The target was subunit F of a bacterial V-type ATP synthase, and the binder was a 116-residue nanobody.

Target sequence: MARLIVITDPDTALGFRLAGVEATEVTDRGEAAERLIALLRAREAGIVIYNEEYLSAVPERNRTAMEESLTPIFFAIPVARAAPLGAPREEYLARLLRRAIGYQLKIKR

Starting nanobody sequence: QVQLVESGGGLVRTGGSLRLSCAASGSSFNLYRMKWYRQAPGLQREWIATIGRLAKNKYASSVEGRFTGSRENEETVYLYLNNLEPEDTAVYYCEVFDKLSKESYWGQGTQVTVSS

Structure prediction before any mutation:
Amino acid sequence: MARLIVITDPDTALGFRLAGVEATEVTDRGEAAERLIALLRAREAGIVIYNEEYLSAVPERNRTAMEESLTPIFFAIPVARAAPLGAPREEYLARLLRRAIGYQLKIKR
Amino acid sequence: QVQLVESGGGLVRTGGSLRLSCAASGSSFNLYRMKWYRQAPGLQREWIATIGRLAKNKYASSVEGRFTGSRENEETVYLYLNNLEPEDTAVYYCEVFDKLSKESYWGQGTQVTVSS
Repeated sequence: MARLIVITDPDTALGFRLAGVEATEVTDRGEAAERLIALLRAREAGIVIYNEEYLSAVPERNRTAMEESLTPIFFAIPVARAAPLGAPREEYLARLLRRAIGYQLKIKR
Repeated sequence: QVQLVESGGGLVRTGGSLRLSCAASGSSFNLYRMKWYRQAPGLQREWIATIGRLAKNKYASSVEGRFTGSRENEETVYLYLNNLEPEDTAVYYCEVFDKLSKESYWGQGTQVTVSS
């Protein structure tokens, strides 16, 4: 079964956990970049969901490899829009999770 | 599933410019990889640009410096064609690759014709 990994800021991680999805909190962009590069090189996770703000700390060569990677597939959580209710971001994340979970189920063999 | 529409082609004079668009409704650029190709009469389809979400855009050497890609949102990308030459005459296609299913979707193409 392909592993789903979520690496994001504390507030977003809480939202994933409330939805029943394990998430790792990272506040330092440099540390986040190192974790993303390690996941890229390990090629063990199926899907990695991460806060897009971390991309500023990832070198271009690694961003290119992340973009082209299919093992793992990297999905960026977009920076929250200044929406008072936050609903657009939450709906986007729910759609992303449904696609990722569906993918995991298809490759369980 | 993904519905692709290319548009913006037309007839222009040498040195002219066009903006092509690719709208991939029901998609997310995060979930899909988008590329531009073209096919001139009697020739094989040729890759010309990759529009990145995480990384910088890439271009074939034949168009680098003249063509510029951009992303408008999660469903739409543009390709700006500048300093067009008759050799740029072709049908231009966008390809959307679903990273999860590993399937490609192609539009019907948009004709670009550059006159002397």

The site spanned an acidic helical stretch of the target (E60 to E68), the loop at L70, a hydrophobic strand (I73 to A76) and a helical region running from Y92 to Y103. Both chains are numbered sequentially, with no antibody numbering scheme. All structures and effects on binding described here were computed, and none was measured. Each trial applied one or more swaps to the template, meaning the best design up to that point.

## Trial 1: K56I

K56I left predicted affinity about where it was. Like lysine, isoleucine at this CDR2 position lay against target E60 and hydrogen-bonded to it through the backbone. The positive charge therefore seemed dispensable, even beside an acid. The template kept K56.

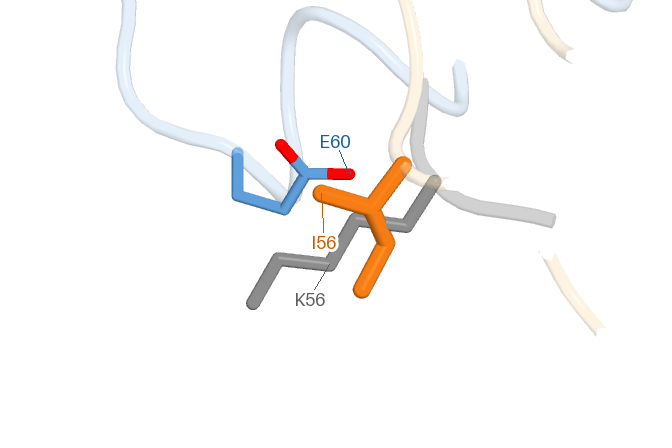
K56I beside target E60, with the old side chain in gray, the new one in orange and target residues in blue. Dashes in these pictures mark polar contacts in a single prediction; some don't hold up in repeat predictions, and the text doesn't count them.

## Trial 2: D98L

With D98L, the modelled interface was no better or worse. The CDR3 aspartate had formed a salt bridge with target R99, whereas leucine found no lasting partner. The binder shifted, and its L54 and L100 picked up hydrophobic contacts that may have offset the loss. D98 stayed.

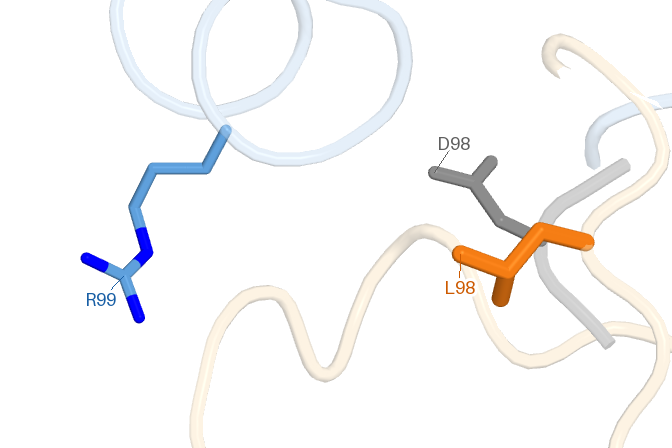
D98L near target R99.

## Trial 3: G52T

G52T made little difference to predicted affinity. Threonine in CDR2 rested against target E67, which glycine had only grazed, but binder R53 and A55 lost their backbone hydrogen bonds to that glutamate. Gains and losses apparently cancelled, and the swap was dropped.

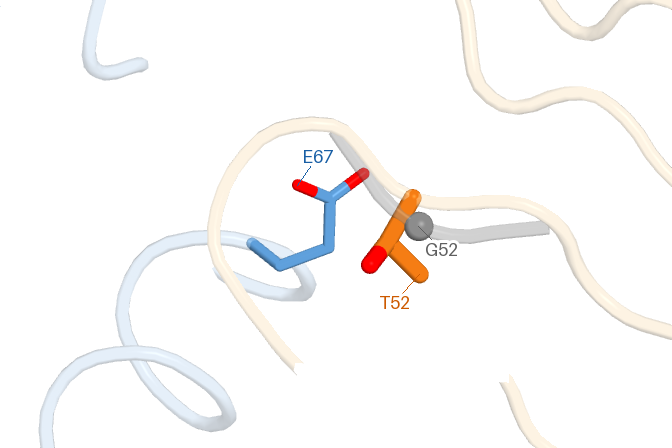
G52T beside target E67.

## Trial 4: K99T

Predicted affinity fell sharply with K99T. The CDR3 lysine had lain against target L70 and I73, as its long aliphatic stem allows. A short, branched threonine may have been unable to fill that role, but the complex could not be modelled reliably, so the new contacts were unknown. K99 was retained.

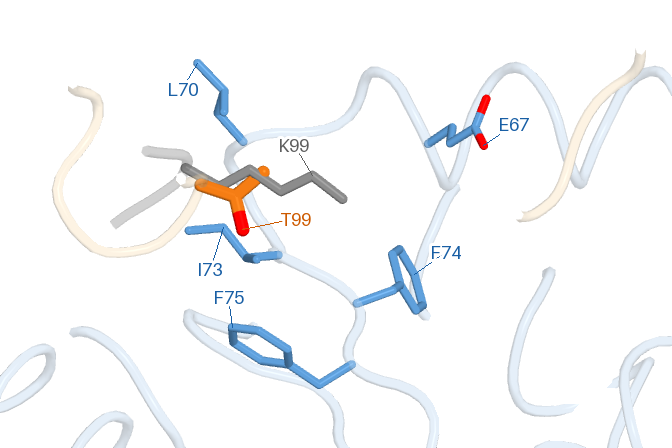
K99T with target E67, L70, I73, F74 and F75.

## Trial 5: L100A

L100A had no clear effect on the modelled interface. Leucine in CDR3 had contacted target I73, F75, R99 and Y103. In a shifted pose, alanine met target Y103, K106 and I107 and made a backbone hydrogen bond with K108. Binder F29 moved onto target F75, R99 and Y103, plausibly compensating for the missing leucine. The template was unchanged.

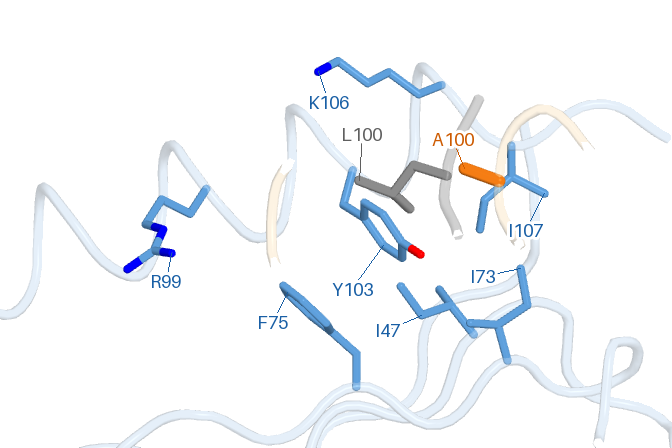
L100A with target I73, F75, R99, Y103, K106 and I107.

## Trial 6: L54F

The modelled interface improved with L54F. Leucine in CDR2 had sat against target M66 and E67. Phenylalanine reached target E52, L55 and A76 instead, while preserving the backbone hydrogen bonds to R63 and E67, so the larger ring probably filled this partly hydrophobic spot better. CDR1 also rearranged: binder F29 gained target F75, Y92 and R95, while binder N30 lost its hydrogen bonds. This design became the template.

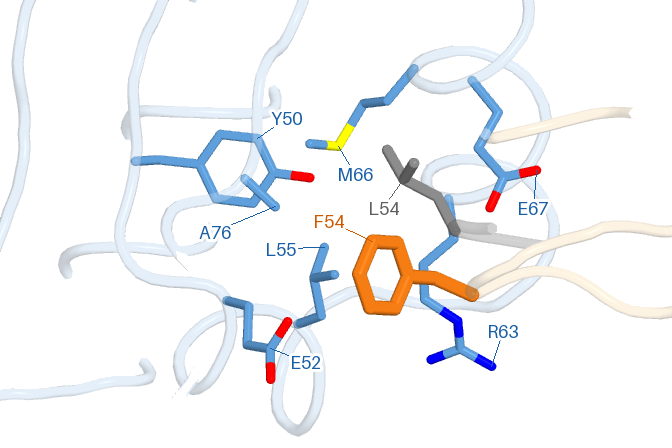
L54F among target E52, L55, R63, M66, E67 and A76.

## Trial 7: Y32D

Predicted affinity held roughly steady with Y32D. The CDR1 tyrosine had contacted target E67 and F75 and hydrogen-bonded to the backbone of A76. Aspartate kept only the E67 contact, and the contacts did not explain why that cost so little. Y32 remained.

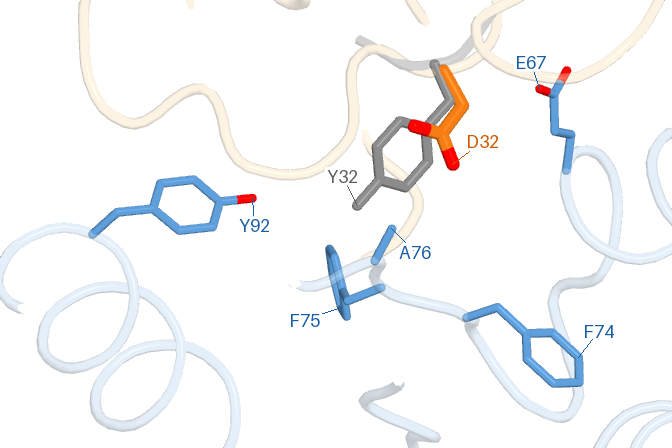
Y32D with target E67, F75 and A76.

## Trial 8: R53N + F97E

R53N + F97E made the modelled interface deteriorate badly. Asparagine in CDR2 kept the backbone hydrogen bond to target E67 but lost arginine's salt bridge to target E52. In CDR3, phenylalanine had brushed target L70, and glutamate made no stable contact. The binder moved, and its F29 left target F75, Y92 and R95. Making the binder more negative may have suited this acidic surface poorly, but neither swap could be blamed alone. Both were discarded.

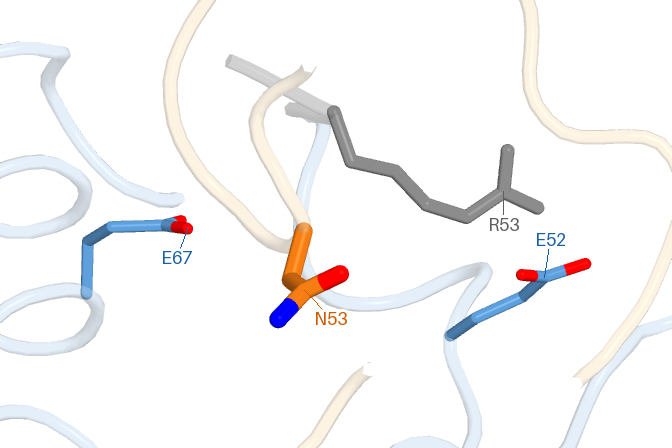
R53N with target E52 and E67.

## Trial 9: R33I

R33I neither raised nor lowered predicted affinity appreciably. The CDR1 arginine had formed salt bridges with target E67 and E68, while isoleucine merely rested against E68. Exposed salt bridges often contribute little because water competes for the charges, which may have applied here. Binder F29 also lost its contacts with target F75, Y92 and R95 without an evident net penalty. The template kept R33.

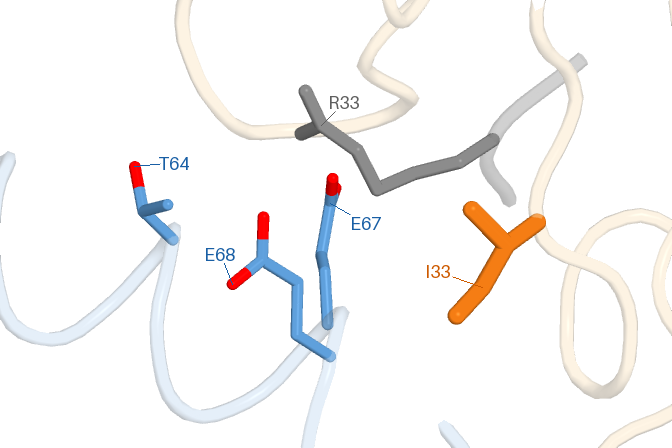
R33I beside target E67 and E68.

## Trial 10: L100Y

Predicted affinity fell with L100Y. Leucine had contacted target F75, R99 and Y103, but tyrosine reached only Y103. Since alanine had been tolerated on the earlier template, the likely difficulty was accommodating a bulky, polar-tipped ring, rather than a strict need for leucine. L100 stayed.

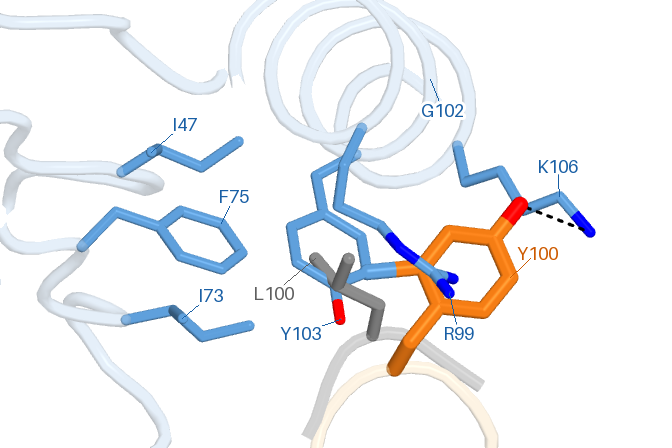
L100Y with target F75, R99 and Y103.

## Trial 11: R53G + D98Y

The modelled interface deteriorated with R53G + D98Y. Glycine kept the backbone hydrogen bond to target E67, and tyrosine only skimmed target A100. The salt bridges to target E52 and R99 both disappeared, and the binder repositioned. The earlier tolerance of D98L cast suspicion on losing R53, but tyrosine could have carried its own cost. Neither swap was kept.

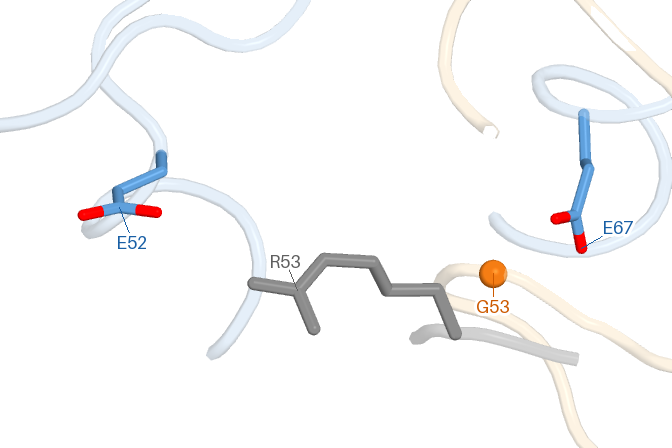
R53G with target E52 and E67.

## Trial 12: A55Y

A55Y lowered predicted affinity. Alanine in CDR2 had fitted against target T64, with its backbone hydrogen-bonded to E67. Tyrosine touched both residues but lost that bond, and binder F29 lost contacts too. The ring probably kept the loop from sitting close to the helix. A55 was retained.

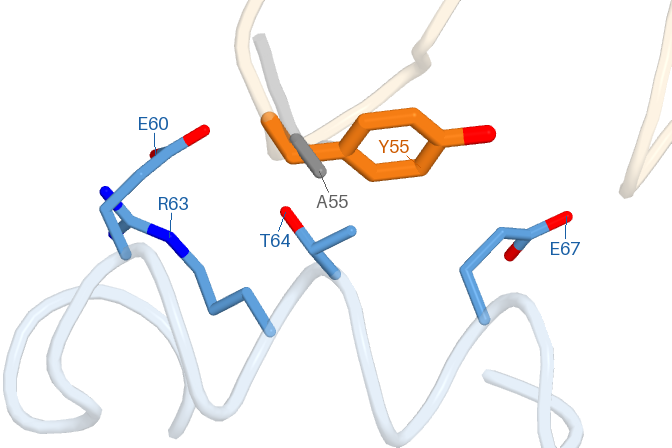
A55Y beside target T64 and E67.

## Trial 13: S28T + K102R

Predicted affinity rose with S28T + K102R. Neither serine nor threonine at CDR1 position 28 had a persistent target contact. In CDR3, lysine had grazed target Y103, and arginine grazed L70 instead. Such marginal contacts did not explain the gain, and neither swap was tested alone. Both entered the template.

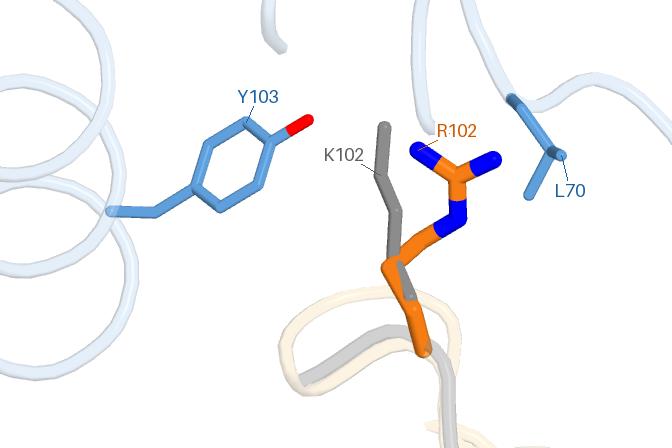
K102R near target L70 and Y103.

## Trial 14: G52F

G52F left the modelled interface essentially level. Where glycine had scarcely reached target E67, phenylalanine covered T64, E67 and E68. Binder R33, however, lost its salt bridge to E67 and its close fit against both glutamates. As with threonine, a side chain here seemed to gain contact at a neighbour's expense. G52 stayed.

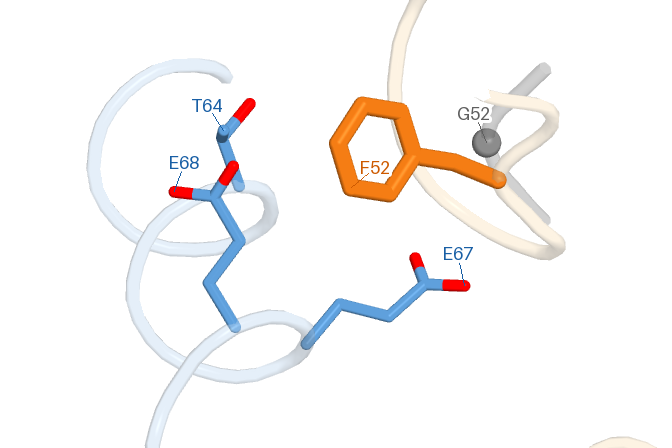
G52F against target T64, E67 and E68.

## Trial 15: K99S

With K99S, predicted affinity fell. In this template, lysine contacted target L70 and I73 and hydrogen-bonded to the backbones of E67 and S69. Serine retained only I73. Together with the threonine result, this suggested that the position needed length, with a stem to cover hydrophobic residues and an amine to reach backbone carbonyls. K99 was kept.

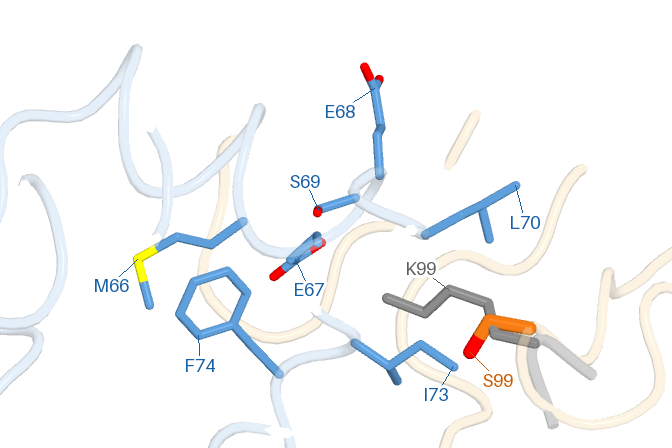
K99S with target E67, S69, L70 and I73.

## Trial 16: N30G

N30G improved the modelled interface. The CDR1 asparagine had leaned on target F75, which glycine hardly reached. Elsewhere, the binder's framework E74 gained a hydrogen bond to target Y92, and binder K99 gained contact with target S69. The benefit was thus probably indirect, with glycine letting the loop settle differently. The swap was carried forward.

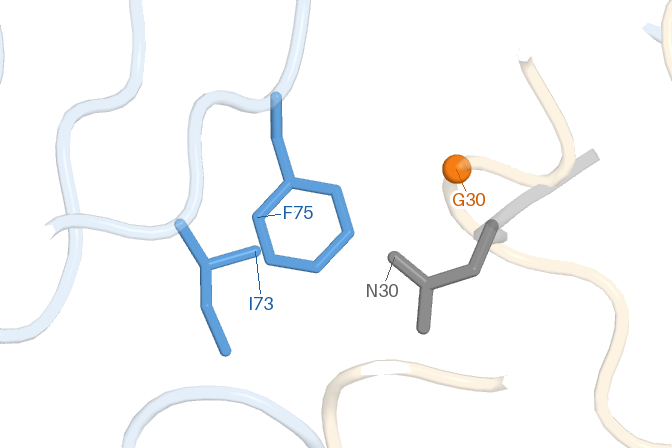
N30G near target I73 and F75.

## Trial 17: Y32G

Predicted affinity dropped steeply with Y32G. Glycine kept none of tyrosine's contacts with target E67, F75 and A76, and binder A55 lost its backbone hydrogen bond to E67. Aspartate had been tolerated on an earlier template, so losing the ring alone was an unlikely explanation. Some side chain may have been needed to meet E67 or to steady CDR1, especially with glycine now at position 30. Y32 remained.

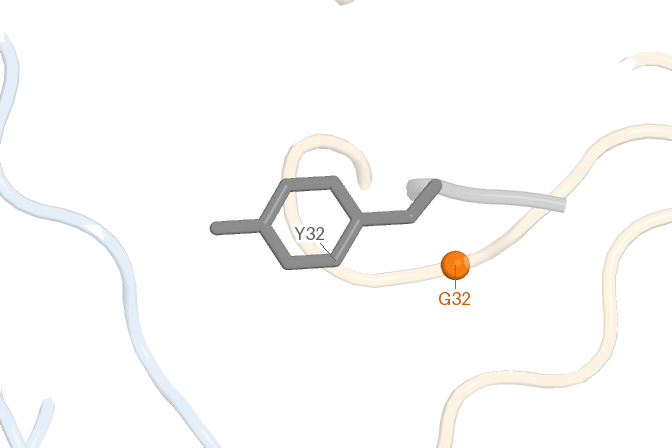
Y32G, with the old binder laid onto the new pose and no target residue close enough to draw.

## What the target wants

The best design came from trial 16 and carried S28T + N30G + L54F + K102R. Its predicted affinity was far above that of the starting nanobody, and its interface was modelled with confidence.

Final sequence: QVQLVESGGGLVRTGGSLRLSCAASGSTFGLYRMKWYRQAPGLQREWIATIGRFAKNKYASSVEGRFTGSRENEETVYLYLNNLEPEDTAVYYCEVFDKLSRESYWGQGTQVTVSS

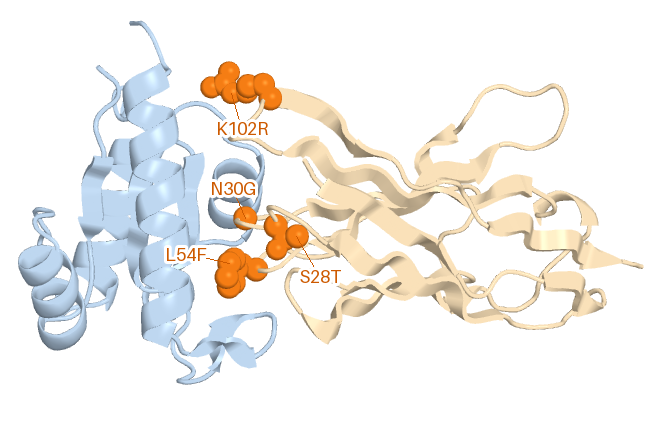
The whole final complex, with the target in pale blue, the binder in pale orange and side chains that differ from the start as orange spheres.

The predictions favored a CDR2 held close to the acidic helix, with the backbone of binder positions 53 to 55 hydrogen-bonded to target E67. They preferred phenylalanine at 54, reaching target L55 and A76, and a small residue at 55. Arginine at 53, paired with target E52, looked worth keeping, although it was never changed alone.

In CDR3, they favored a long lysine at 99 across target L70 and I73, and leucine or the smaller alanine at 100. In CDR1, they favored glycine at 30 and a side chain at 32, where tyrosine spanned target E67 and F75. Binder F29 covered the target's Y92 to R99 helix but was never swapped. T28 and R102 were supported only as a pair.

The binder's charges at 33, 56 and 98 each appeared replaceable, and extra bulk at 52 brought no net gain. The predictions argued against short polar residues at 99, glycine at 32, tyrosine at 55 or 100, and the paired swaps that removed R53.